# Binding a charged helix and its flanking loops on ThiS

A surface rich in glutamate and lysine poses a chemical problem for an antibody. Its charged groups are comfortable in water, and covering them is costly unless the binder supplies suitable partners. The site examined here, on the sulfur carrier protein ThiS from Campylobacterota, mixed such charges with nonpolar side chains across a helix and neighboring loops and strands.

Target sequence: MISVNGEIKEFKGEHISIKELLEEMSYSKGIAVALNETFVLKTKYKETIIKDGDRLDILSPVQGG

Starting antibody Fv: VH: QVQLVQSGAEVKKPGASVKVSCKASGYGSTRGPLNWVRQATGQGLEWMGWISLLFGDTGYAQKFQGRVTMTRNTSISTAYMELSSLRSEDTAVYYCARMRFEGYGASFDYWGQGTTVTVSS VL: QSVLTQPPSVSAAPGQKVTISCSGSSSNIGQQGVSWYQQLPGTAPKLLIYDTSNRPSGIPDRFSGSKSGTSATLGITGLQTGDEADYYCGTSDSSLGRTYVFGGGTKLTVL

All structures and outcomes were computed rather than measured, so experiments might show different effects on binding. Binder residues carry HC for the heavy chain or LC for the light chain, and all others belong to the target. Numbering is sequential along each chain. Each candidate was made from the running best, initially the starting design, and compared with it.

## CDR-L3 and CDR-H1 along the helix

The first candidate carried LC R98->L in CDR-L3. The arginine had hydrogen-bonded to the backbone of target M25 and rested against S26, Y27 and G65. Computed binding went down. The candidate could not be placed reliably on the target, but a plausible cause was that leucine's side chain cannot donate a hydrogen bond.

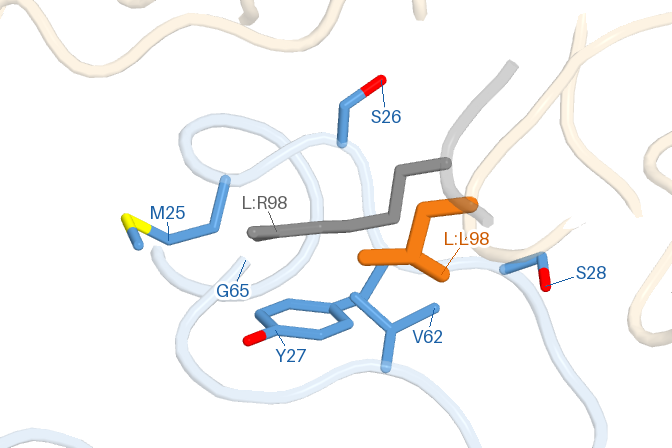
LC R98->L near target M25, S26, Y27 and G65, with the old side chain in gray, the new one in orange and target residues in blue. Here and below, any dashes link polar atoms that lie close in one sampled model; the description keeps to bonds found in a majority of the models.

In CDR-H1, HC R31->E reversed the charge of a residue that formed a salt bridge with target E20. This was predicted to impair binding. The new contacts were uncertain, although a carboxylate would probably have been repelled by the acidic helix.

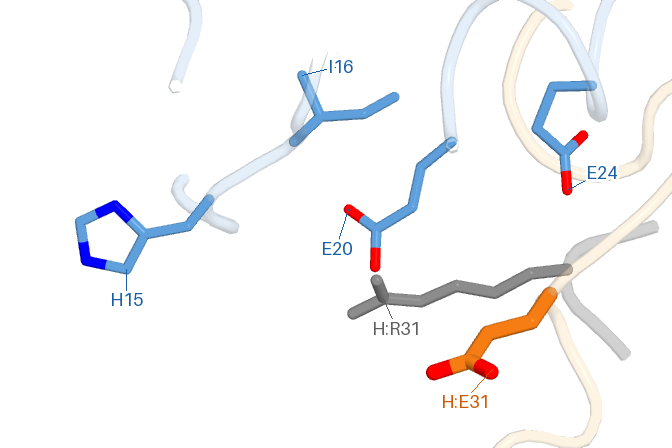
HC R31->E beside target H15, I16, E20 and E24.

Next door, HC G32->Y put an aromatic ring where glycine had only grazed target E23 and E24. Computed binding fell, and no dependable arrangement of the complex emerged. The ring may have crowded the helix, or the loop may have needed glycine's backbone freedom.

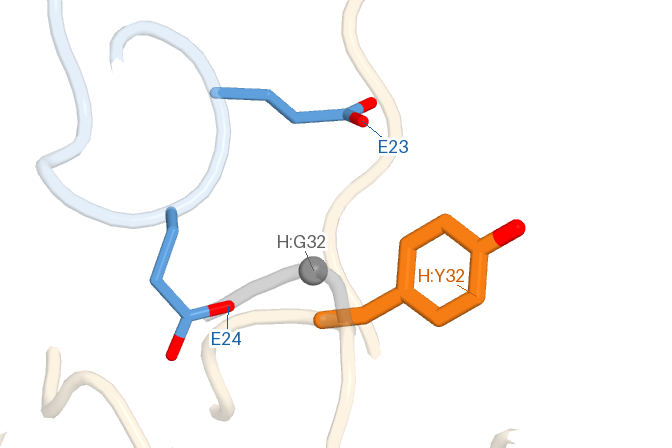
HC G32->Y near target E23 and E24, with the candidate laid onto the earlier design's pose.

Another candidate paired HC G32->R with LC S94->V. Both original residues made only faint contact, the glycine with target E23 and E24 and the CDR-L3 serine with V62. Together the replacements were predicted to impair binding. The binding geometry was unresolved and neither replacement was tested alone, though the result fitted a preference for glycine at HC 32.

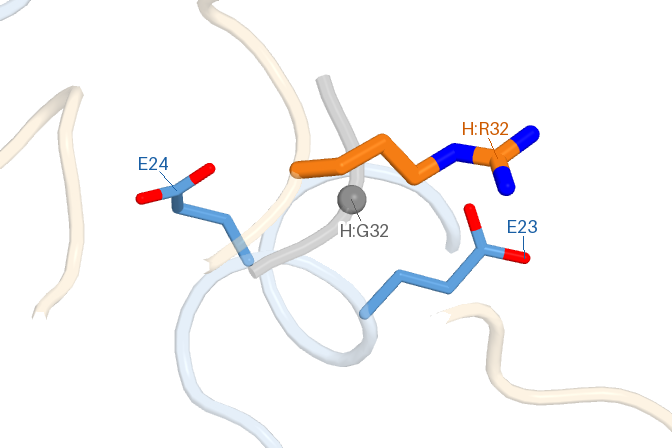
HC G32->R beside target E23 and E24.

HC P33->S replaced a proline that lay against target E23 and E24. Computed binding went down. With no trustworthy model of the complex, the loss could have reflected either a looser loop or a polar hydroxyl in place of a nonpolar ring.

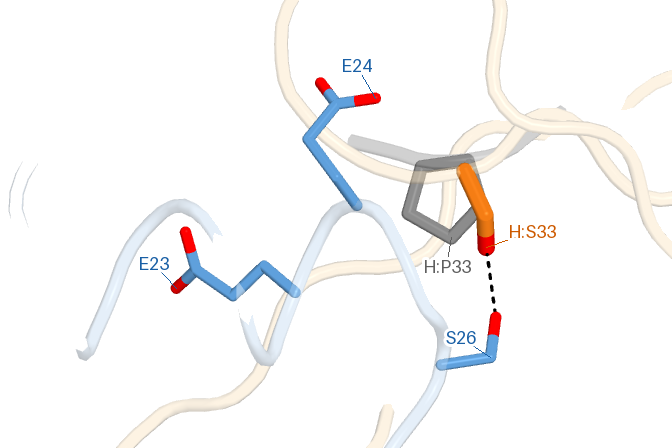
HC P33->S with target E23, E24 and S26.

HC P33->A exchanged the same ring, beside the same glutamates, for a methyl group. Computed binding stayed about level, and the starting design remained the running best. The alanine's backbone hydrogen-bonded to that of target E23, while HC E102 gained a salt bridge with K19 but approached the like-charged E23. Proline's rigidity thus seemed dispensable, and serine's polarity became the likelier explanation for its result.

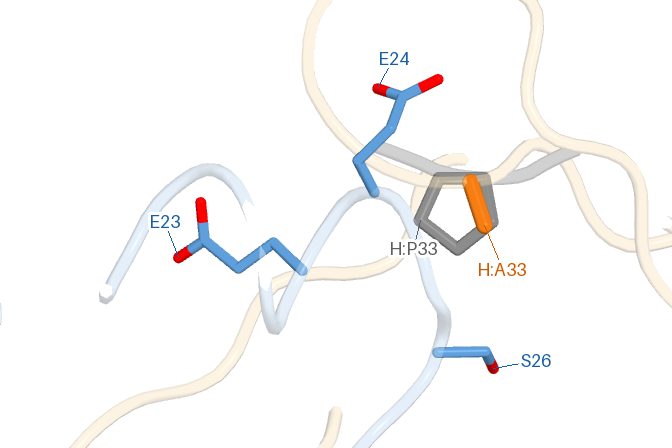
HC P33->A with target E23, E24 and S26.

## CDR-H3 and CDR-L3 at the loop after the helix

In CDR-H3, HC F101->Y added a hydroxyl to a residue that contacted target E23, S26, Y27 and S28 and hydrogen-bonded to E23 through its backbone. Predicted binding was essentially unchanged, so phenylalanine stayed. Tyrosine added a backbone hydrogen bond to K19 but gave up the contacts with S26 and Y27, and LC Q32 lost its bond to the K29 backbone. The gains and losses may have cancelled.

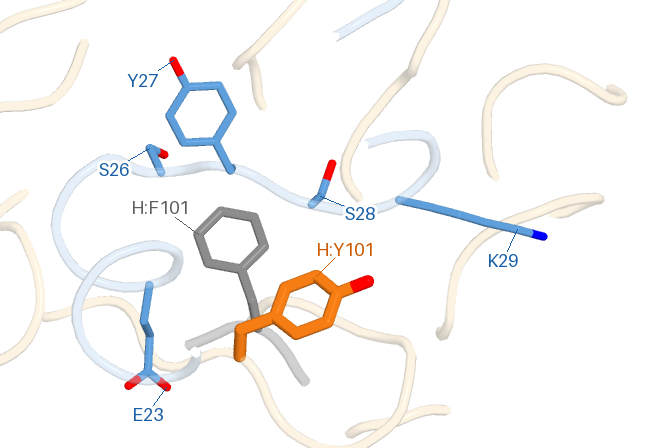
HC F101->Y among target E23, S26, Y27, S28 and K29.

LC S92->L enlarged a CDR-L3 serine that lightly brushed target S28. Computed binding held steady, and the replacement was not kept. Leucine made equally little contact with S28, suggesting that nonpolar bulk alone had little to offer there.

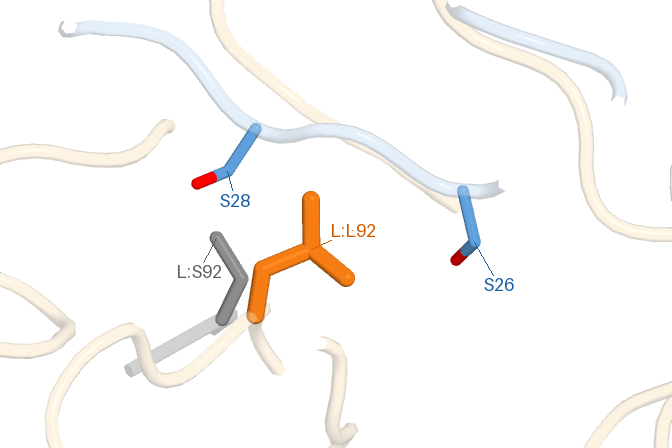
LC S92->L near target S26 and S28.

HC Y104->D placed a short acidic side chain in CDR-H3, where tyrosine had made no lasting target contact. Computed binding went up sharply, and this candidate became the running best. The aspartate lay against target K29 and formed a salt bridge with it. Hydrogen bonds also appeared between the LC Q31 backbone and K29 and between LC R98 and Y27, while HC F101 lost part of its hold. Pairing the lysine with an opposite charge probably anchored this target loop.

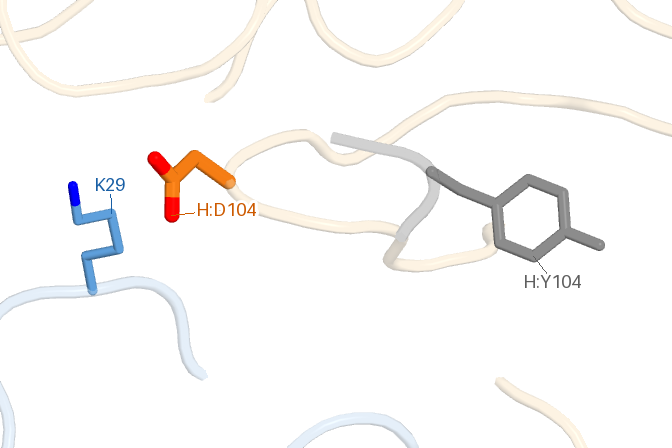
HC Y104->D beside target K29, with the old binder laid onto the new pose.

## The helix face and its borders

With HC D104 carried forward, the next candidate combined HC R31->K and HC P33->A. In the running best, the arginine only skimmed target E20 and E24, and the proline sat against E24 and S26. The pair was predicted to impair binding. Lysine nevertheless formed a salt bridge with E20 and a hydrogen bond to the H15 backbone, and alanine again bonded backbone to backbone with E23. These contacts did not explain the decline. Alanine's earlier neutrality cast suspicion on the lysine, but that test had used a different background.

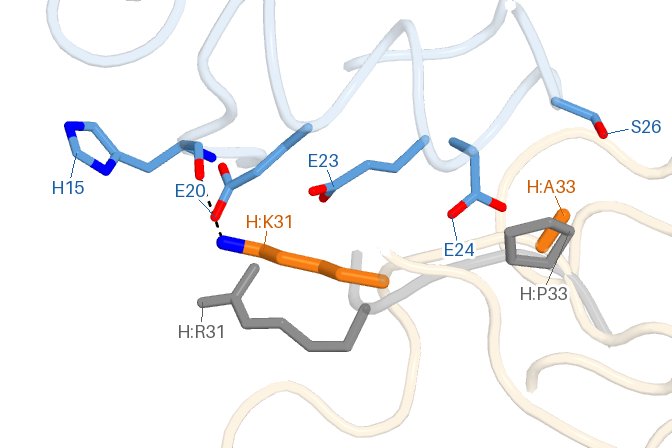
HC R31->K and HC P33->A with target H15, E20, E23, E24 and S26.

In CDR-H2, HC W50->Q replaced an indole ring that covered target M25 and S26. Computed binding dropped steeply. Glutamine hydrogen-bonded to S26, but the packing against M25 disappeared, as did the salt bridge between HC D104 and K29. A flexible amide apparently could not stand in for a broad ring that may also have helped seat the target.

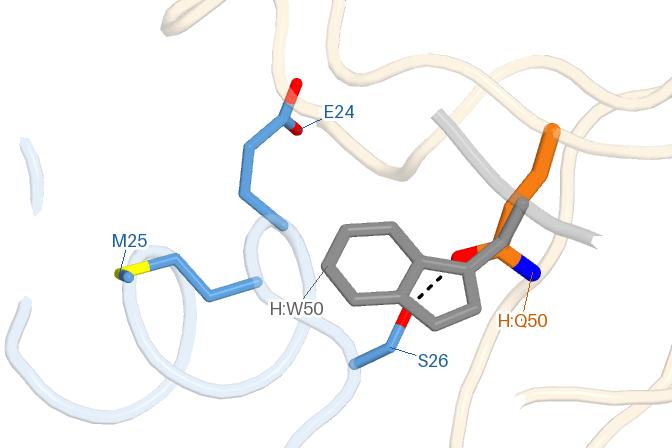
HC W50->Q against target E24, M25 and S26.

LC R98->M altered the arginine that now hydrogen-bonded to both target Y27 and the M25 backbone while lying along S26 and Y27. It was predicted to impair binding severely. Methionine scarcely reached S26 and S28, and HC D104 again lost its salt bridge. Since leucine had also fared poorly, the position seemed to need arginine's combination of reach and hydrogen-bond donors.

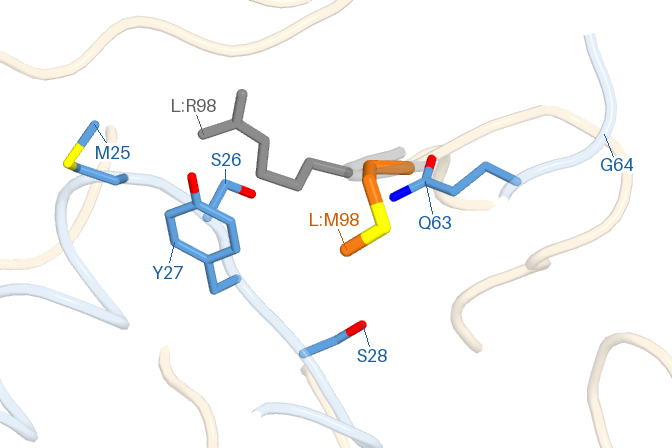
LC R98->M near target M25, S26, Y27 and S28.

HC L54->I shifted the branch point of a CDR-H2 residue that touched target E14 and E24 and bonded to E24 through its backbone. Computed binding hardly moved, and leucine was retained. Isoleucine preserved all those contacts, which suggested that either nonpolar shape could fit.

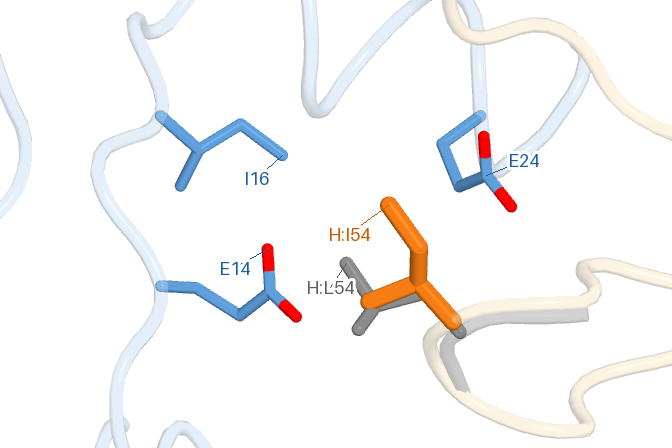
HC L54->I beside target E14, I16 and E24.

HC F101->R introduced a positive charge where the phenyl ring now met target E23 and S26. Predicted binding remained about the same, leaving the running best in place. Arginine hydrogen-bonded to S26 and to the S26 and Y27 backbones, and neighboring HC R100 formed a salt bridge with E23. The added polar contacts may only have repaid the cost of taking a flexible, charged side chain out of water.

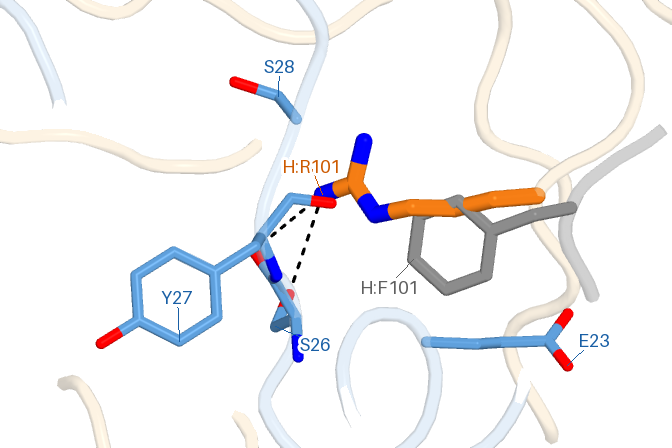
HC F101->R with target E23, S26, Y27 and S28.

## From the strands across to the loop

One candidate joined HC F55->L in CDR-H2 with HC R100->Y in CDR-H3. The phenylalanine had nestled among target K9, I16, L21, E24 and M25, whereas the arginine had no persistent contact in the running best. Computed binding went up, and both replacements were carried forward. Leucine kept L21, E24 and M25 and reached F11, and HC L54 picked up I16, although the backbone bonds from HC L53 and HC L54 to E24 were lost. Tyrosine made no stable contact. A better nonpolar fit was plausible, but an indirect effect of removing the arginine could not be excluded.

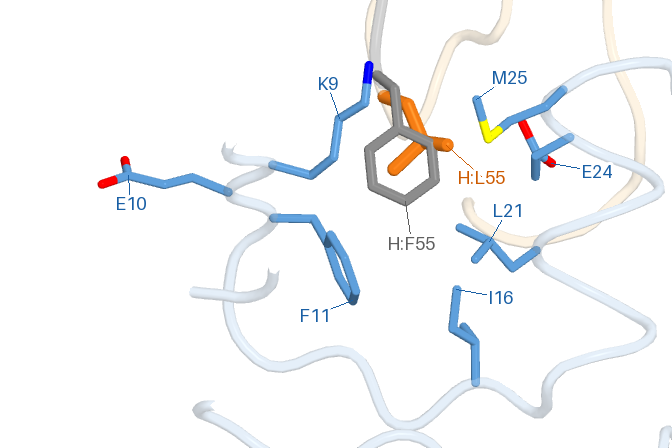
HC F55->L among target K9, F11, I16, L21, E24 and M25.

HC D57->N and HC D104->Q together turned two acids into neutral amides. HC D57 had formed a salt bridge with target K9 while close to the like-charged E7, and HC D104 had paired with K29. Computed binding went down by a wide margin. Asparagine hydrogen-bonded to K9 and glutamine still leaned on K29, but both salt bridges were gone. Their loss probably outweighed any relief of repulsion near E7, though each replacement's share was unknown.

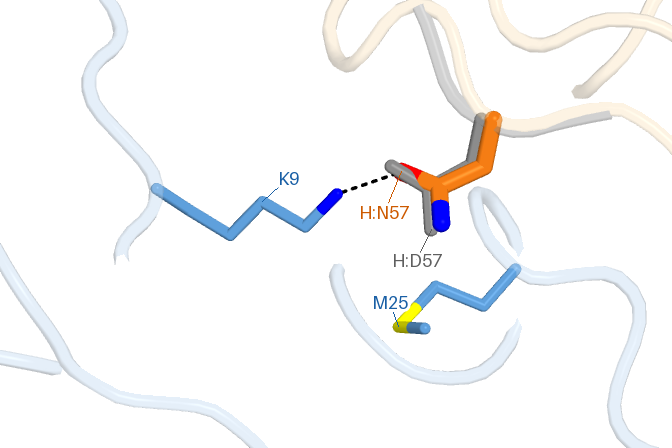
HC D57->N near target K9 and M25.

In CDR-L3, LC S92->Q lengthened a serine that had no consistent target contact in the running best. The replacement was predicted to improve binding and was kept. Glutamine hydrogen-bonded to the backbone of target S26 and settled against S28. Elsewhere, HC P33 regained contact with E24, and LC Q31 lost its bond to K29. Given leucine's lack of effect on an earlier background, the benefit likely came from a longer side chain with a polar tip.

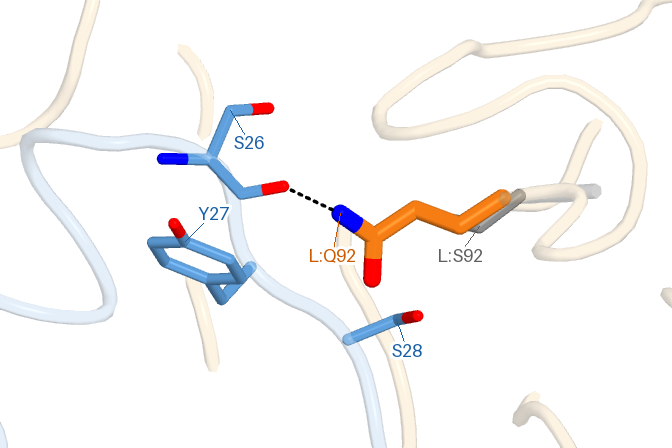
LC S92->Q beside target S26, Y27 and S28.

## The interface as a whole

The best design overall carried HC F55->L, HC R100->Y, HC Y104->D and LC S92->Q. Its computed binding was far better than that of the starting design, and its interface was predicted with confidence.

Final sequence: VH: QVQLVQSGAEVKKPGASVKVSCKASGYGSTRGPLNWVRQATGQGLEWMGWISLLLGDTGYAQKFQGRVTMTRNTSISTAYMELSSLRSEDTAVYYCARMYFEGDGASFDYWGQGTTVTVSS VL: QSVLTQPPSVSAAPGQKVTISCSGSSSNIGQQGVSWYQQLPGTAPKLLIYDTSNRPSGIPDRFSGSKSGTSATLGITGLQTGDEADYYCGTQDSSLGRTYVFGGGTKLTVL

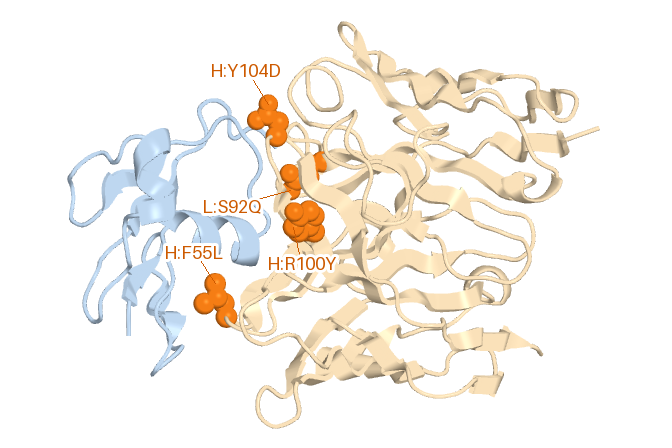
The whole final complex, with the target in pale blue, the binder in pale orange and side chains that differ from the start as orange spheres.

The predictions favored a binder that held the end of the target helix and the following loop, from M25 to K29. That meant a broad aromatic ring at HC 50, arginine at LC 98 and glutamine at LC 92 to reach the target backbone, and aspartate at HC 104 opposite K29. Toward the strands, the favored design set aliphatic side chains at HC 54 and HC 55 against the patch formed by F11, I16, L21 and M25, and kept aspartate at HC 57 opposite K9. The evidence for HC 55 and HC 57 came only from paired replacements.

In CDR-H1, the predictions supported arginine at HC 31, glycine at HC 32 and proline or alanine at HC 33. HC 101 accepted phenylalanine, tyrosine or arginine with little difference. The choices they disfavored were an acid facing E20, bulk at HC 32, serine at HC 33, an amide in place of the HC 50 ring, a nonpolar side chain at LC 98, and neutralizing both acids that paired with the target's lysines.